Designing a minibinder for a dinitrogenase iron-molybdenum cofactor biosynthesis protein

The target is a dinitrogenase iron-molybdenum cofactor biosynthesis protein from the Parcubacteria group.

Target sequence: MKVCVTSSGPDLNSLVDLRFGRCLYFIFVDSEDEDKIDVVPNKGIEAARGAGIQSAQTVIDQGAEAVISGNMGPNSFMVLTSSRIKIFQTLPGLTVKEAIEAFRNNNLPEITQPVGPGFGAKFGRGGHGGRGKGFGLRRRGR

Starting binder: QSRAEYLIRRIEEYLRQNPGANPRLVRLALRVLRRFRRRIRRDGRLTPEEEEILELQYHWFLNQ

All structures and outcomes here come from computed predictions rather than measurements.

1. What does H59Q, in helix 3, do to the starting binder? Prediction: The mutant ranks better and becomes the current lead. Neither the histidine ring nor the more flexible glutamine makes a steady contact with the target. The binder shifts its pose, but direct contacts do not explain the gain.

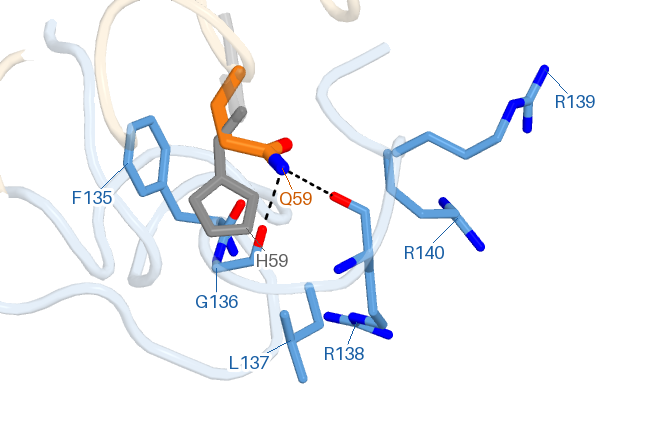
H59Q near target F135 to R140, with the old binder laid onto the new pose, the old side chain gray, the new one orange and target residues blue. Dashes in these pictures mark polar contacts in a single prediction; the text counts only contacts that most of the models share.

2. How do L56Y and L62A, both in helix 3, fare together? Prediction: They are strongly disfavored by the calculation and are dropped. L56 rests against target P92. In a shifted pose, tyrosine keeps that contact, reaches target L18, N71 and P117, and hydrogen-bonds to N71. Position 62 has no steady partner in either form. Added contacts evidently need not help, though either mutation could be responsible.

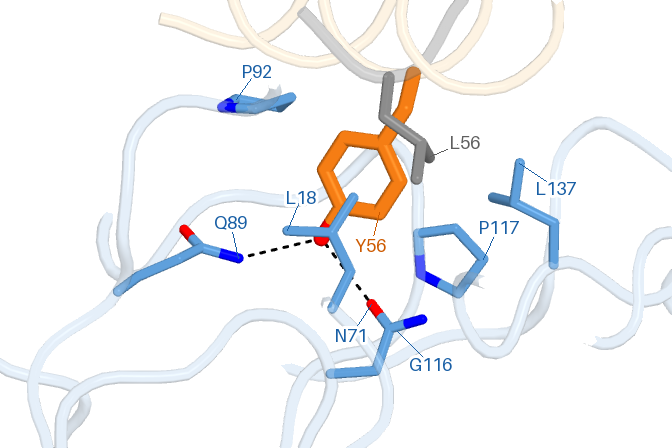
L56Y among target L18, N71, P92 and P117.

3. What follows from V32A in helix 2? Prediction: It ranks far worse, so valine stays. V32 packs against target G93 and L94, whereas the alanine mutant cannot be placed with confidence. Glycine leaves the target backbone accessible, and valine's branched, nonpolar side chain probably covers a surface that a single methyl group cannot.

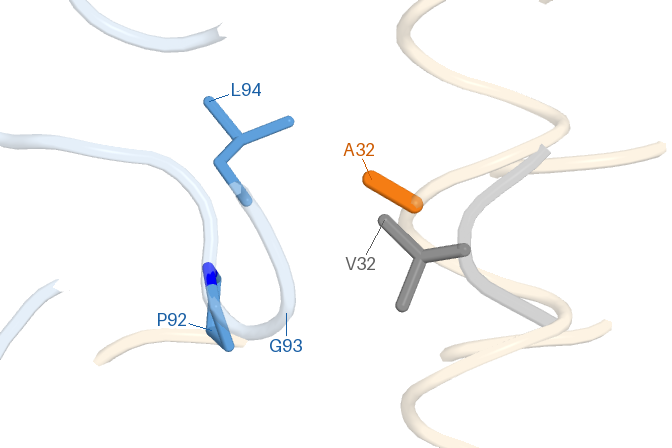
V32A beside target P92, G93 and L94.

4. How does the current lead respond to Q57H and Q59E in helix 3? Prediction: The pair is predicted to diminish binding greatly and is not kept. Q57 lies against target L91 and P92 and hydrogen-bonds to the P92 backbone. Histidine retains both P92 interactions but loses L91, while position 59 still lacks a steady partner. As the pose moves, binder L25, W60 and F61 lose their packing with target N107, P109 and L91, respectively, which suggests a wider loosening.

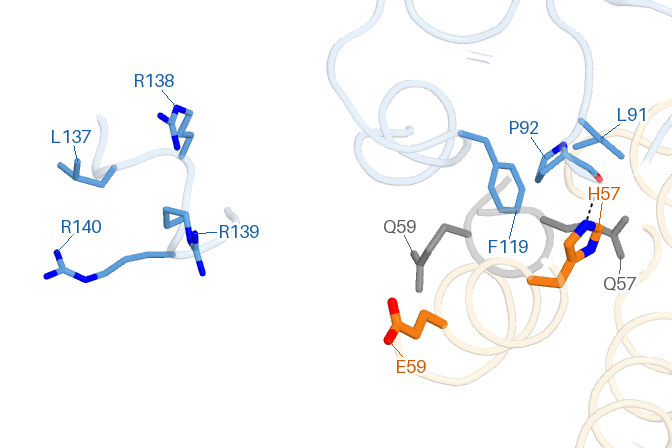
Q57H and Q59E with target L91, P92, F119 and L137 to R140.

5. Where does V32Q in helix 2, with E52L in helix 3, leave the design? Prediction: It ranks far worse, and neither mutation is retained. E52 has no steady contact to lose, V32 sits on target G93 and L94, and the mutant has no reliable pose. A longer, polar amide may fit that patch poorly, although E52L could also contribute.

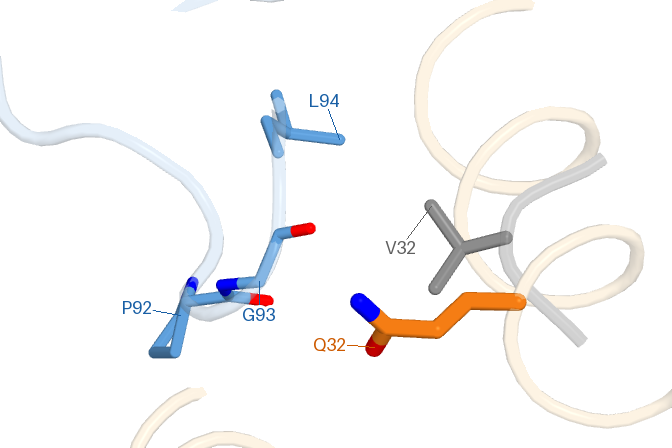
V32Q next to target P92, G93 and L94.

6. What about E52M alone? Prediction: The ranking is essentially unchanged, and the current lead keeps glutamate. The pose shifts, but neither the charged side chain nor the nonpolar one steadily engages the target, which may be why this helix 3 position tolerates the swap.

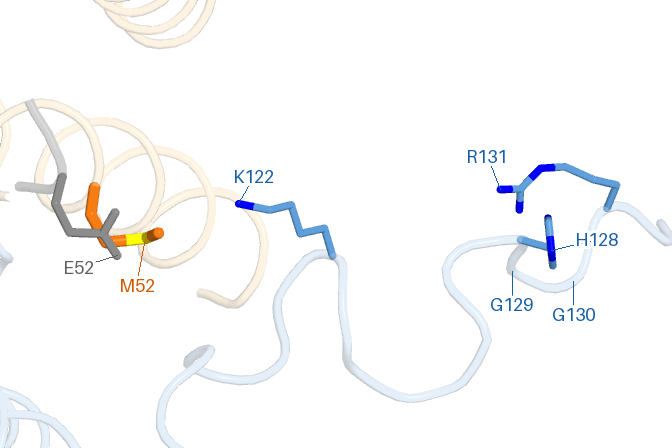
E52M with target K122 and H128 to R131.

7. What happens with N63Y, near the end of helix 3? Prediction: The calculation disfavors it, so asparagine remains. In the current lead, N63 only grazes target F135. Tyrosine instead packs against target G120 as the binder moves. Accommodating the large ring may cost more than that contact returns, but the contacts give no clear reason.

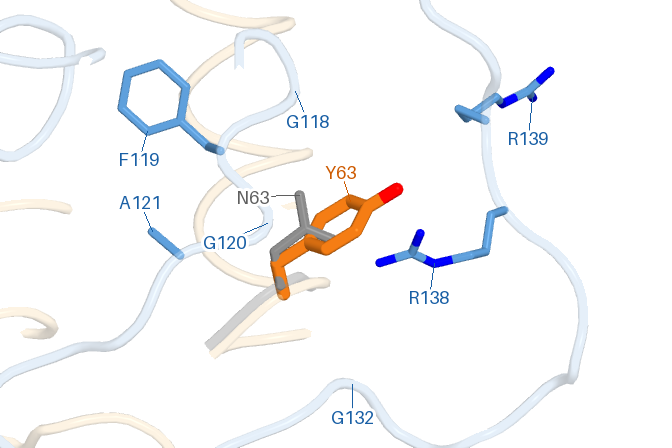
N63Y near target G118 to A121, with the old binder laid onto the new pose.

8. How does L56V in helix 3 compare? Prediction: It is predicted to diminish binding and is set aside. Leucine's contact with target P92 gives way to valine's with target L18 and F119. In the altered pose, binder Q57 also loses target L91, and binder W60 loses target P109. Leucine's longer reach may help seat the helix so that these neighbors can pack.

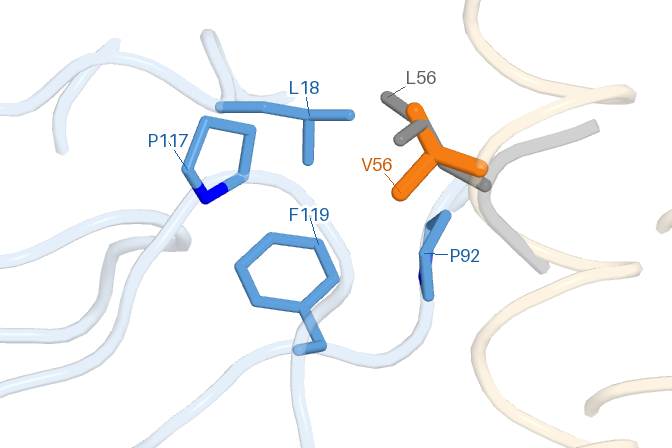
L56V with target L18, P92, P117 and F119, the old binder overlaid on the new pose.

9. What comes of combining L28A in helix 2 with E55F in helix 3? Prediction: This mutant ranks worse, and the current lead stands. L28 packs against target L94, but alanine merely brushes target L91 and L94 in a shifted pose. Position 55 finds no steady partner as either glutamate or phenylalanine. Lost hydrophobic packing is a plausible cause, though the two mutations are not separated.

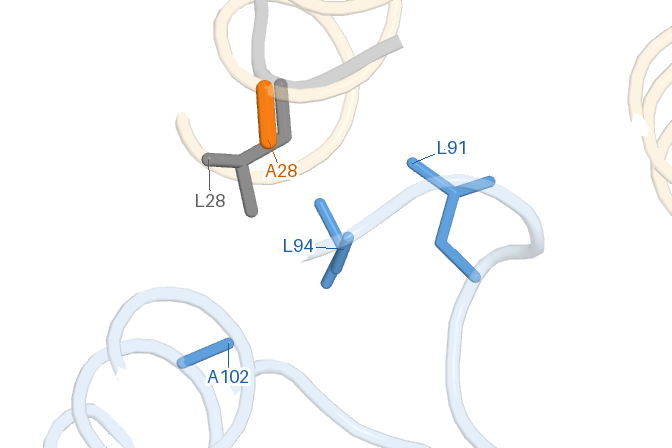
L28A with target L91, L94 and A102.

10. What does Q57H do on its own? Prediction: It is strongly disfavored, and glutamine stays. Histidine still hydrogen-bonds to the backbone of target P92 and packs against target L91, but the pose moves and the P92 packing disappears. This mutation is thus sufficient for a loss like that of mutant 4. In both, histidine packs against only part of the L91–P92 pair, suggesting that flexible glutamine fits here in a way the rigid ring cannot.

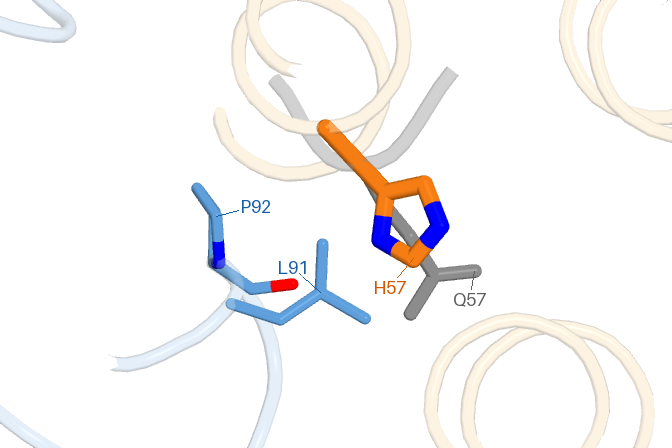
Q57H beside target L91 and P92.

11. How do R24E in helix 2 and E49Q in helix 3 fare? Prediction: Together they are predicted to boost binding, and both enter the current lead. Position 24 packs against target N107 before and after its charge reversal, while position 49 loses its charge without gaining a steady contact. The pose shifts. A changed charge distribution might help, but these contacts neither explain the gain nor assign it to one mutation.

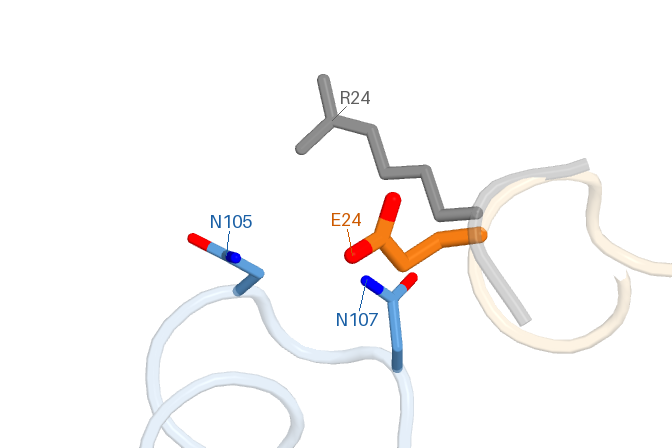
R24E beside target N105 and N107.

12. What is the effect of I53L, L56F and Q57H, all in helix 3? Prediction: The mutant ranks far worse and is discarded. In the current lead, all three positions meet target P92, with L56 also against target L18, G118 and F119, and Q57 against target L91. No dependable pose emerges after the changes. Q57H could account for this given mutant 10, so little can be concluded about the other two.

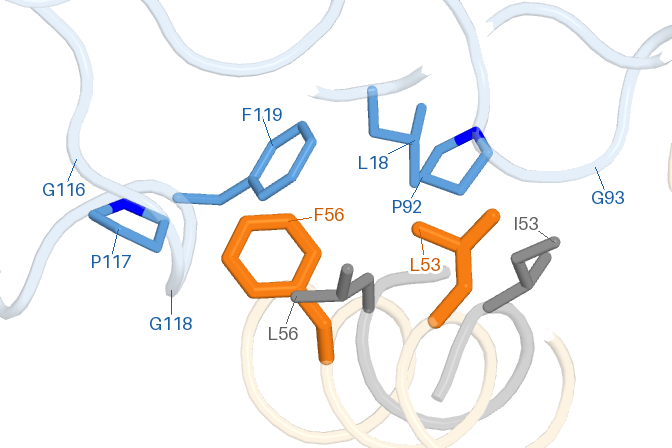
I53L and L56F near target L18, P92 and F119, with the mutant laid onto the earlier design's pose.

13. How does the design respond to L7F and R10T in helix 1, plus I53V in helix 3? Prediction: Binding is predicted to diminish sharply, and none is kept. The helix 1 positions have no steady target contacts before or after, and valine packs against target P92 as isoleucine does. Binder A29 gains contact with target L91, while binder N22 loses its hydrogen bond to target N107. These modest changes hardly explain so large a loss, and effects within the binder's own fold are possible.

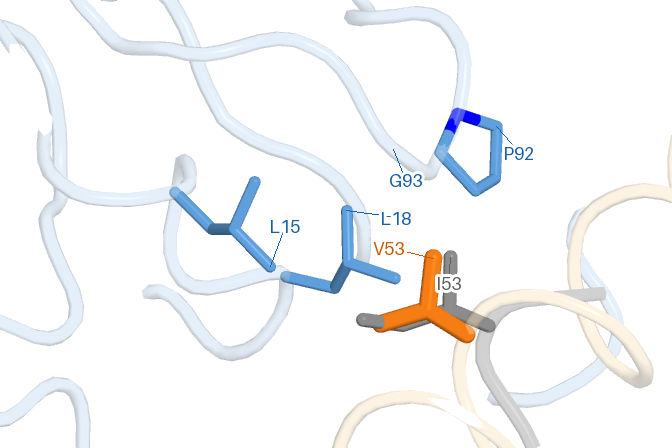
I53V with target L15, L18, P92 and G93.

14. What do R31K in helix 2 and N63G in helix 3 bring? Prediction: They rank worse and are left behind. Lysine preserves arginine's salt bridge with target E98. In the current lead, N63 hydrogen-bonds to the backbone of target F119, whereas glycine only skims target K122 and R138. As the pose shifts, binder W60 loses hydrogen bonds to target Q89 and the T90 backbone, and binder V32 leaves target L94. New packing of binder I53 on target G93 and binder W60 on target T90 apparently does not compensate.

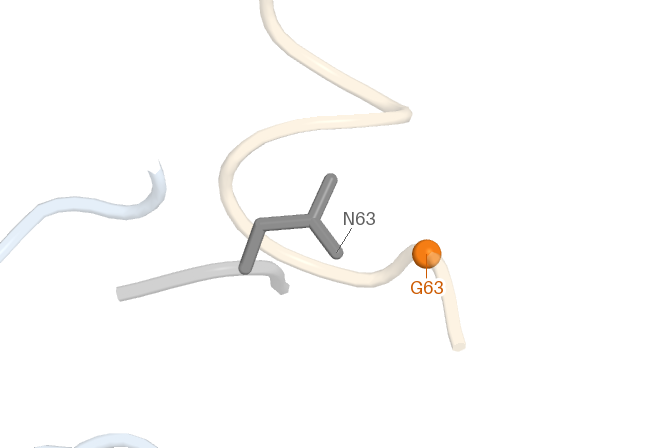
N63G, with the old binder laid onto the new pose.

15. What if N63G is paired with L25V in helix 2? Prediction: The calculation disfavors this pair, leaving the current lead in place. L25 packs against target N107, while the shorter valine scarcely reaches target L91 and N107. Glycine loses the bond to target F119. In the new pose, binder I53 gains target G93, but binder Q57 loses target L91 and binder W60 again loses its bonds to target Q89 and T90. The repeated pattern casts suspicion on N63G without isolating it.

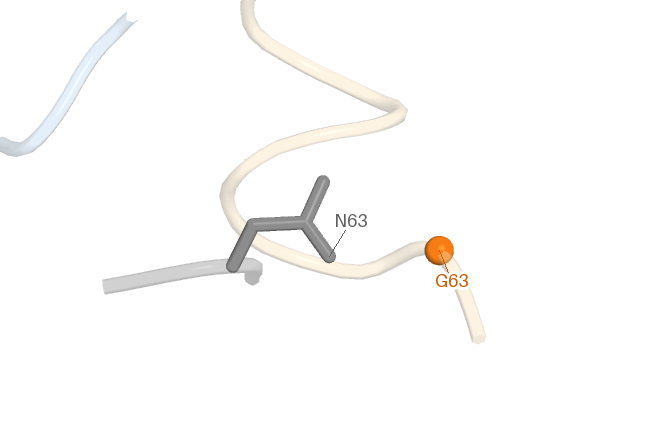
N63G in this mutant, with the old binder overlaid on the new pose.

16. How do A21V in a loop, L25V in helix 2 and E50D in helix 3 perform? Prediction: The trio is favored by the calculation and joins the current lead. Position 21 has no steady contact in either form. V25 again trades packing on target N107 for glancing contacts with target L91 and N107, and D50 grazes target L15 where E50 has no steady partner. The pose shifts, but such light contacts leave the gain unexplained. L25V is at least tolerated in this company.

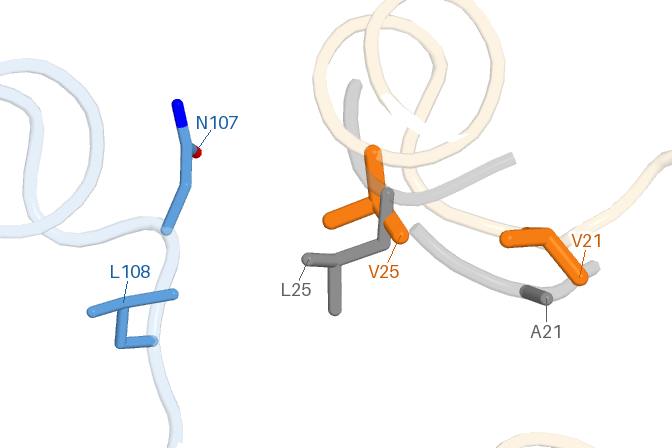
L25V and A21V near target N107 and L108.

17. What results from L28I in helix 2 with Q57W and N63Q in helix 3? Prediction: The mutant ranks far worse and is not adopted. In the current lead, L28 packs against target L94, while Q57 and N63 hydrogen-bond to the backbone at target P92 and F119, respectively. The mutant's placement is too uncertain to assign contacts. Bulky tryptophan may not fit where glutamine does, but any of the three mutations could contribute.

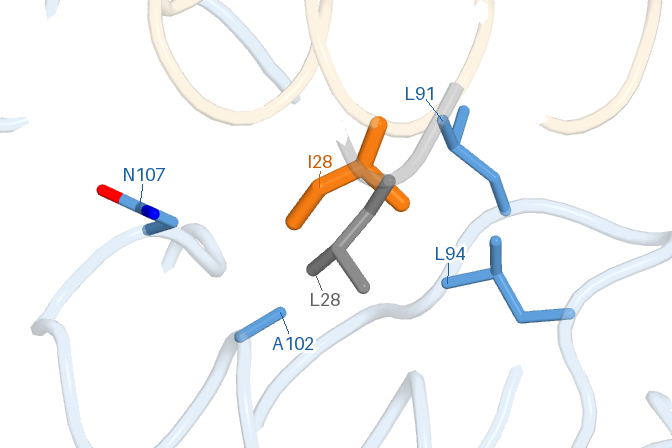
L28I with target L91, L94, A102 and N107.

The best design overall is mutant 16, which carries A21V, R24E, L25V, E49Q, E50D and H59Q. It ranks far better than the starting binder, and its interface is predicted with confidence.

Final sequence: QSRAEYLIRRIEEYLRQNPGVNPEVVRLALRVLRRFRRRIRRDGRLTPQDEEILELQYQWFLNQ

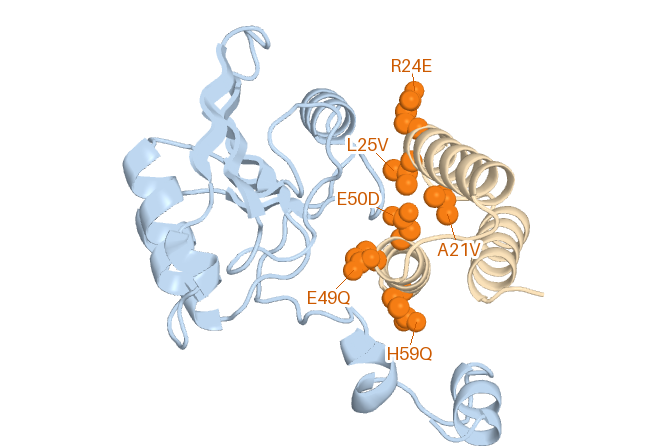
The whole final complex, with the target pale blue, the binder pale orange and side chains that differ from the start as orange spheres.

Against this target, the predictions favor two helices gripping the loop from target T90 to L94. On binder helix 3, they favor aliphatic I53 and L56 against target P92, with L56 extending to target L18, G118 and F119. Position 57 is best served by glutamine, which packs against target L91 and P92 while bonding to the P92 backbone. Aromatic residues complete this face: binder F61 covers target L91, and binder W60 spans target Q89, L91, P92, P109 and F119 while hydrogen-bonding to Q89 and the T90 backbone.

On binder helix 2, the predictions favor nonpolar L28 and V32 over the target's G93–L94 patch, and positive R31 and R35 paired with target E98, with R35 also bonding to the G93 backbone. At the edges, the small amides of binder N22 and N63 bond to target N107 and the F119 backbone, respectively.

The clearest things to avoid, each disfavored on its own, are alanine at binder position 32, histidine at 57, valine at 56 and tyrosine at 63. Alanine at 28, aromatics at 56 and glycine at 63 are also suspect, though seen only in combinations. The favored mutants all leave the central side chains intact and change residues at the rim of the interface or outside it.